A phenylalanine on a loop, next to a lysine at the end of a helix, is the landmark of this site on the regulatory protein RecX from Thermotogales. The binder is a helical minibinder of 66 residues. All structures and binding effects here are predictions, and experiments might show otherwise.

Target sequence: MRKRRQSKYELQSNRNNLDSFESHNEWEDEKGYQNSKQLNRSSKKRAKSDPLSVALRFIKFRARSQWEVENRLKKEGFSDEVINQTIEKLKESGFIDDEKFAYLYAYDSLVIHYKGPYRIRYELRQLHVDEYVIEDAIKKVLEEVDVQEIIEKLTKGLDEHKKREKLYRHGFGGDW

Starting binder: MTAADILEIMTDILTRAQSGPYEERPVYYDNMIQFFENLVKMFPDSKDAQRVLAQMREHIARLRAQ

At the start, binder helix 1 lies against target R57, K60 and F61, while helix 2 covers target I59 and F95. Each variant is made from the parent, meaning the best design so far, and compared with it. Replacements are always in the binder.

Problem: Does R16L, in helix 1, strengthen binding to the target?

Solution: No, predicted binding stays about the same, and the parent is kept. Arginine rests on target F61 and forms a salt bridge with target D29. Leucine keeps only the F61 contact, while a shift lets binder N31 hydrogen-bond to target K100. The bridge seems either dispensable or compensated.

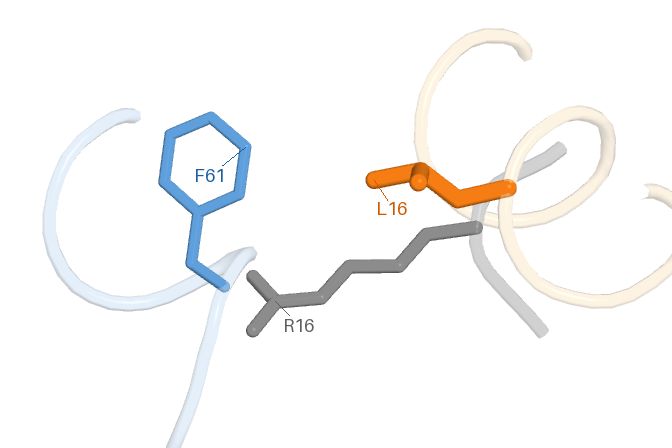
R16L near target F61, with the old binder laid onto the new pose; the old side chain is gray, the new one orange and target residues blue. Here and below, any dashes link polar atoms that lie close in one sampled model; only those that persist from model to model count as bonds in the text.

Problem: Would I13V, in helix 1, count as an affinity-maturing change?

Solution: Yes, it matures predicted affinity, and this variant becomes the parent. Valine, one carbon smaller, touches target K60 and F61 as isoleucine does. The binder shifts, bringing its V27 onto target Y107 and its Y28 and N31 onto target L104, while its M42 leaves target L52 and K89. The smaller side chain may let helix 2 settle more favorably.

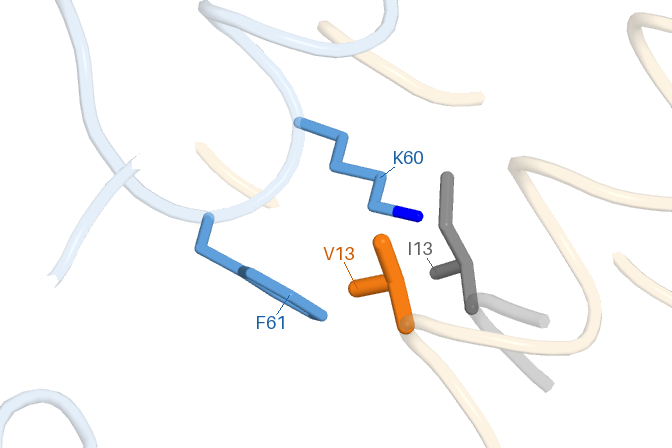
I13V with target K60 and F61.

Problem: For binding, is the R16P variant an upgrade or a downgrade?

Solution: A large predicted downgrade. Arginine leans on target F61, whereas proline finds no lasting contact and the binder adopts a different pose. Since leucine is tolerated here, the likely cause is proline's backbone, which lacks the amide hydrogen that helical bonding needs.

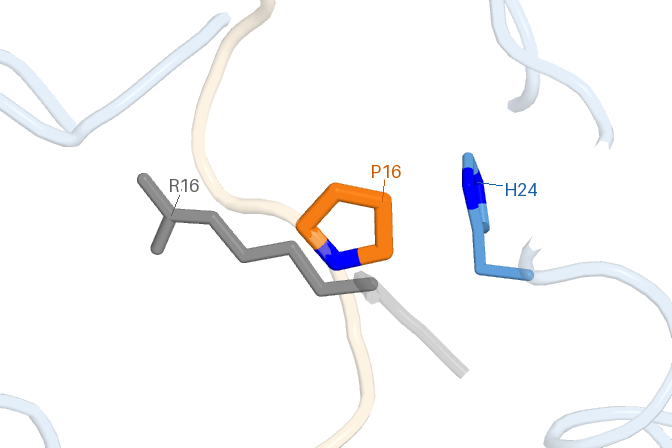
R16P near target H24, with the old binder laid onto the new pose.

Problem: What happens to affinity when M42R is introduced into helix 2?

Solution: Predicted affinity falls sharply. Methionine lies against target L56 and F95, but arginine holds neither, and binder F35 slips off target I59. A charged group probably suits this hydrophobic patch poorly.

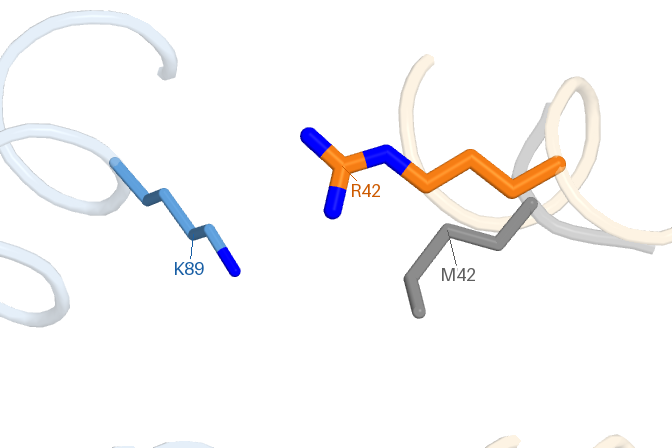
M42R near target K89, with the old binder overlaid on the new pose.

Problem: Does N38W, in helix 2, make the binder hold more tightly?

Solution: No, modelled binding gets weaker. Asparagine hydrogen-bonds to the backbone of target S93 and G94 and touches target F95. Tryptophan retains only F95, and binder M42 loses target L56. The larger ring apparently cannot make up for a small amide that matches the backbone.

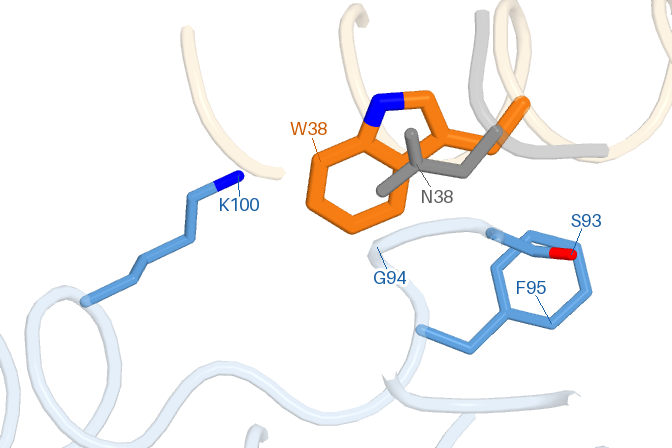
N38W with target S93, G94, F95 and K100.

Problem: Would D5L, in helix 1, mature affinity?

Solution: No, it severely erodes predicted affinity. Aspartate pairs with target R57, though it also sits near the like charge of target D50. Leucine instead touches target S53, and the pose shifts. Binder M1 loses its hydrogen bond to target D50, binder I9 leaves target R57, and binder Y28 leaves target L104. New helix 2 contacts with target E92, S93 and G94 seem insufficient to offset this.

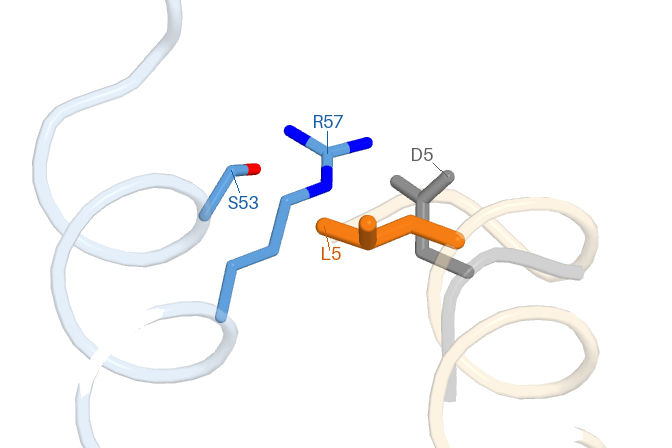
D5L with target S53 and R57.

Problem: Is the M42H variant an upgrade or a downgrade for binding?

Solution: A downgrade, as computed. Histidine trades methionine's contacts with target L56 and F95 for a hydrogen bond to target S93, and binder F35 again loses target I59. Together with M42R, this suggests that the position favors nonpolar packing.

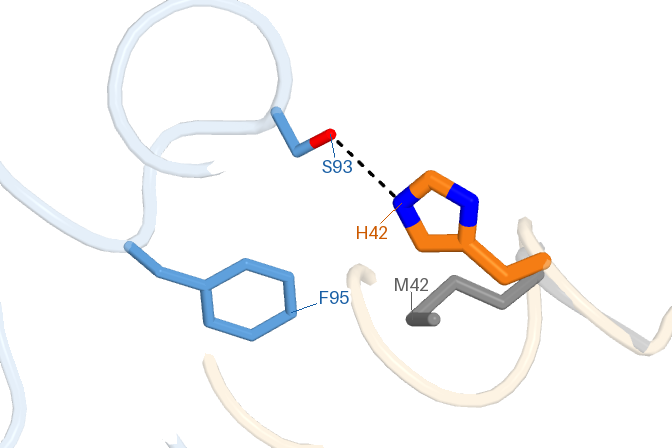
M42H with target S93 and F95, the old binder laid onto the new pose.

Problem: What happens to affinity when D12Q, R16N, N38F and M42I are introduced together?

Solution: Predicted affinity drops steeply, and the binder cannot be placed reliably. In the parent, these positions supply a salt bridge to target K60, backbone hydrogen bonds to target S93 and G94, and packing against target L56, F61 and F95. Disturbing so much may undo the interface, but no single replacement can be blamed.

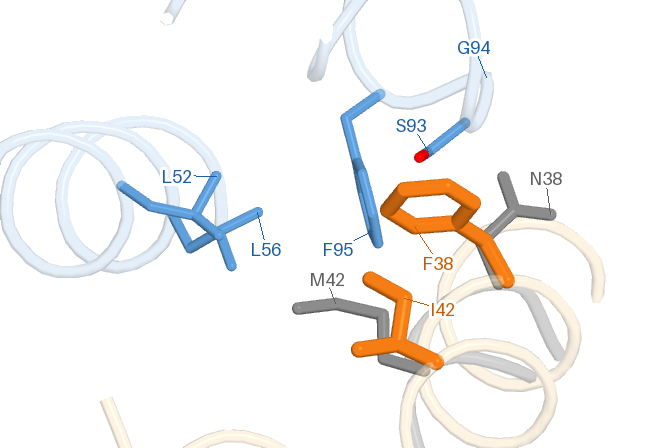
N38F and M42I laid onto the parent's pose, with target L52, L56, S93, G94 and F95.

Problem: Does M1N, at the binder's amino terminus, strengthen binding?

Solution: No, binding is predicted to weaken. Methionine nestles against target L52, S53 and L56, with a backbone hydrogen bond to target D50. Asparagine makes no stable contact. Binder T2 and D5 gain hydrogen bonds to target D50 and S53 respectively, but these apparently do not replace the hydrophobic packing.

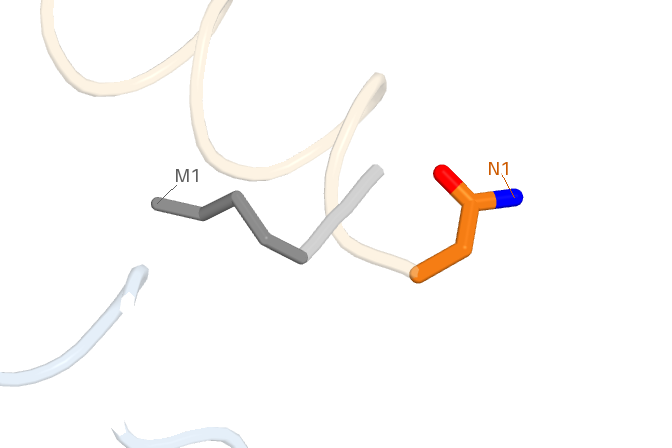
M1N, with the old binder laid onto the new pose and no target residue near enough to draw.

Problem: Would E8R, in helix 1, be considered affinity-maturing?

Solution: No, computed affinity stays flat, and the parent is kept. A salt bridge with target R57 gives way to two neighboring positive charges. The contacts do not explain why this costs so little, though water may screen the pair.

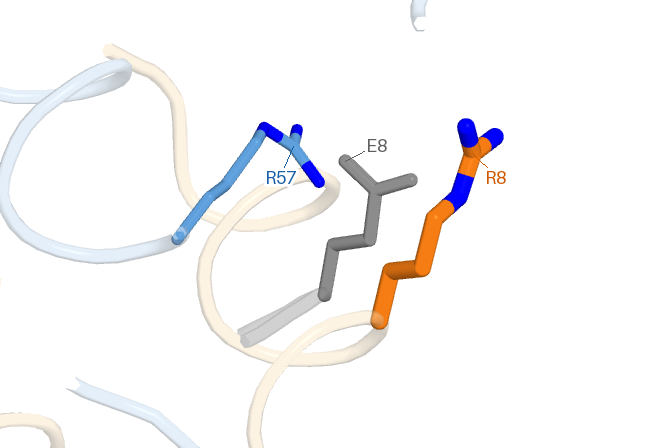
E8R with target R57.

Problem: For binding, is V13W an upgrade or a downgrade?

Solution: A major predicted downgrade. Valine fits against target K60 and F61, while the tryptophan variant has no dependable pose. Given that valine also outperforms isoleucine, there is probably too little room for a bulky ring.

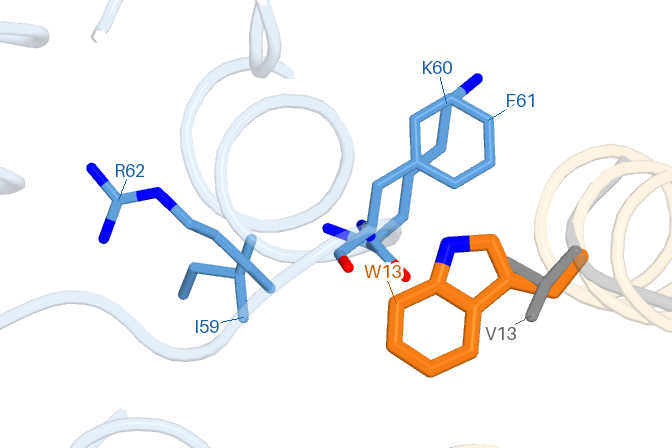
V13W laid onto the parent's pose, with target I59, K60, F61 and R62.

Problem: How does affinity respond to Q34E, in helix 2?

Solution: Predicted affinity holds steady, so glutamine stays. It only grazes target K100, whereas glutamate forms a salt bridge with it, and binder M42 regains target L52. The attraction may be offset by the cost of drawing water away from both charges.

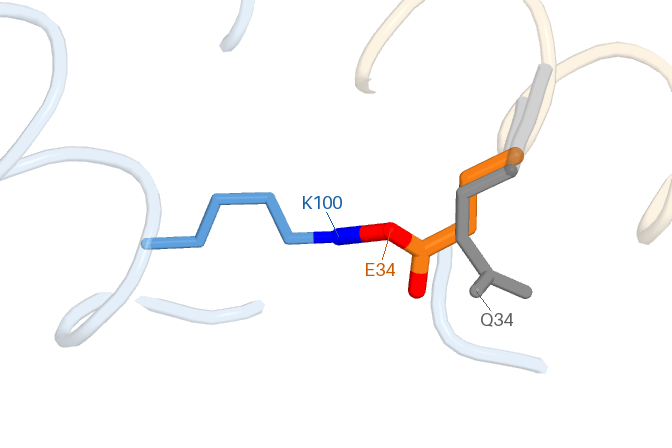
Q34E with target K100.

Problem: Do E8K, R16M, F35V and N38S together strengthen binding?

Solution: No, predicted binding is far weaker, and no trustworthy pose emerges. The parent's E8 pairs with target R57, its R16 touches target F61, its F35 spans target I59, K60 and F95, and its N38 bonds to the target backbone. Shrinking the last two is a plausible cause, since positions 8 and 16 tolerate some change, but this variant isolates nothing.

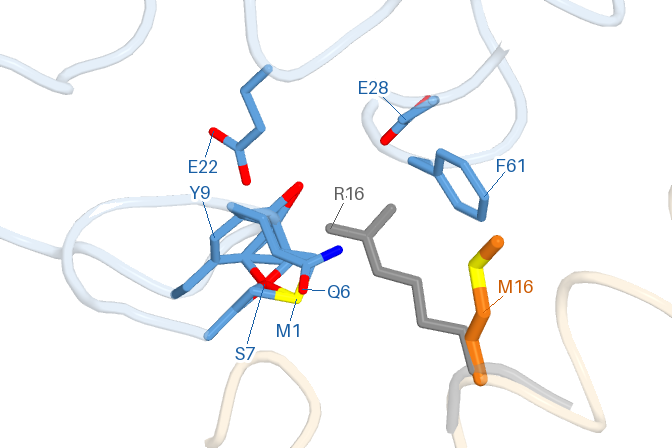
R16M laid onto the parent's pose, with target residues including Y9, E22, E28 and F61.

Problem: Would V13D be an affinity-maturing replacement?

Solution: No, it greatly erodes modelled affinity. Aspartate still touches target K60 and adds a salt bridge to it, but valine's contact with target F61 disappears and the binder sits differently. A compact nonpolar fit seems to matter more here than charge pairing.

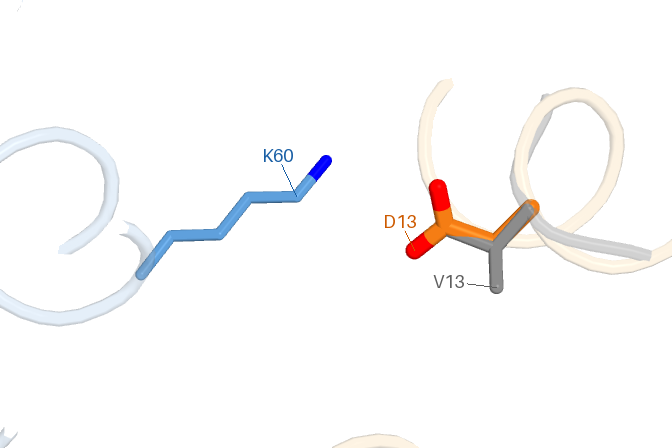
V13D with target K60, the old binder overlaid on the new pose.

Problem: Is Y28H, in helix 2, an upgrade or a downgrade for binding?

Solution: A predicted upgrade, and this variant becomes the parent. Both rings lie against target L104 and D108 and hydrogen-bond to D108, so their own contacts do not explain the gain. The smaller ring may permit the accompanying shift, which brings binder V27 onto target L104 and binder N31 onto target K100.

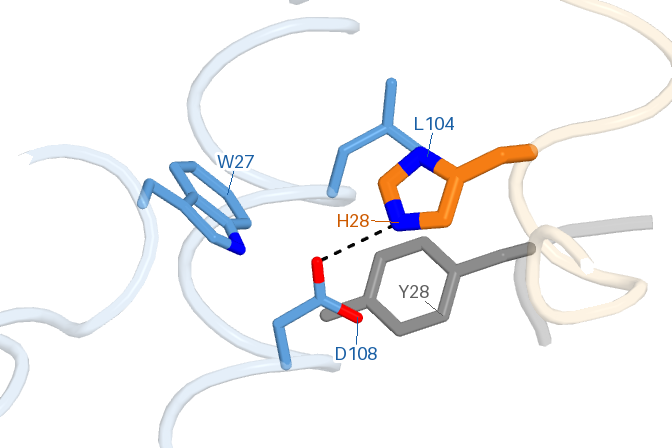
Y28H with target W27, L104 and D108.

Problem: What happens to affinity with I6A and R16A in helix 1, plus P21E and E24I in the following loop?

Solution: Predicted affinity rises, and all four pass into the new parent. Alanine at 16 keeps the contact with target F61, E21 newly brushes target L11, and positions 6 and 24 make no lasting contact before or after. Binder Y22 now rests on target F61 and hydrogen-bonds to its backbone, while binder L39 and M42 leave target L56. The Y22 contacts may account for the gain, but no one replacement can take the credit.

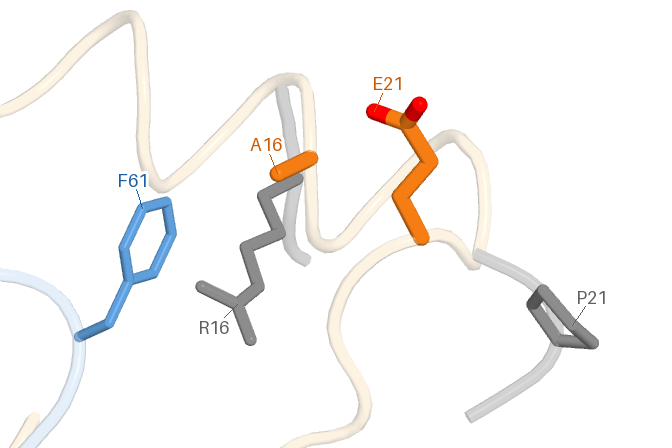
R16A and P21E with target F61, the old binder laid onto the new pose.

Problem: Does A16T strengthen binding?

Solution: No, expected binding is about the same, and alanine stays. Both side chains touch target F61, and threonine's added hydroxyl and methyl groups find no new partner on the target.

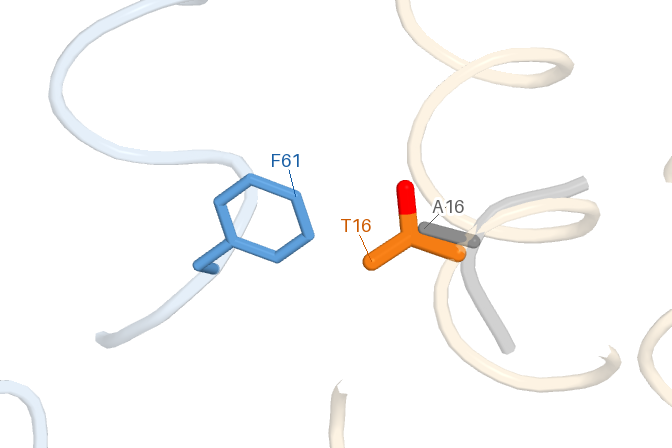
A16T with target F61.

Problem: Would D5G count as affinity-maturing?

Solution: No, predicted affinity stays level, and the parent is kept. Glycine gives up both the salt bridge to target R57 and the repulsion from target D50, which may cancel. Loss of the bridge alone is therefore unlikely to explain D5L, where leucine more probably draws the binder into a poorer position.

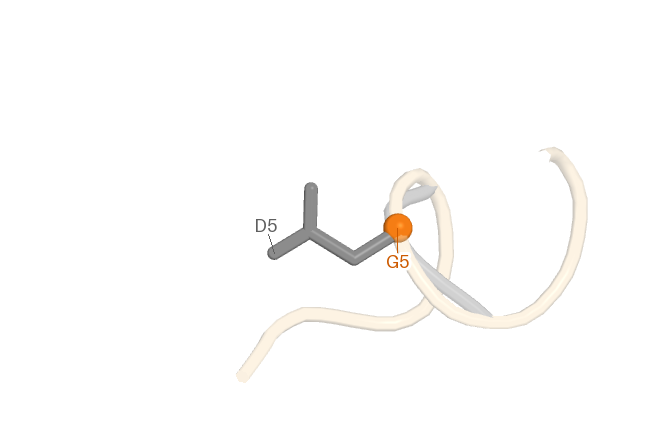
D5G, with the old binder laid onto the new pose and no target residue near enough to draw.

The best design overall carries I6A, I13V, R16A, P21E, E24I and Y28H. Its interface is modelled with confidence, and it is predicted to bind far better than the start.

Final binder: MTAADALEIMTDVLTAAQSGEYEIRPVHYDNMIQFFENLVKMFPDSKDAQRVLAQMREHIARLRAQ

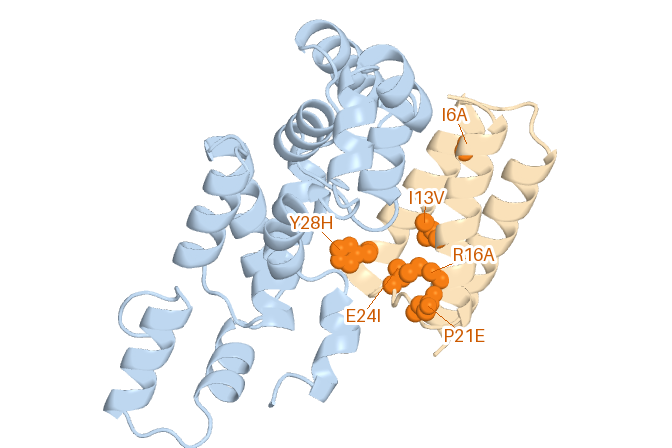
The final complex, with the target pale blue, the binder pale orange and side chains that differ from the start as orange spheres.

The predictions favor a binder that fits closely around target K60 and F61, with a small nonpolar valine at position 13, supported by binder I9, D12 and Y22. At the hydrophobic patch of target L52, L56, I59 and F95, they favor keeping binder M1 and M42, alongside the aromatic F35, which is never varied alone. Binder position 38 suits an amide that reaches the backbone of target S93 and G94, and at position 28 histidine suits target L104 and D108 better than tyrosine does.

Salt bridges from binder positions 5, 8, 16 and 34 appear to matter little for predicted affinity. The changes to avoid are bulk or negative charge at 13, proline at 16, leucine at 5, tryptophan at 38, and polar side chains at 1 and 42.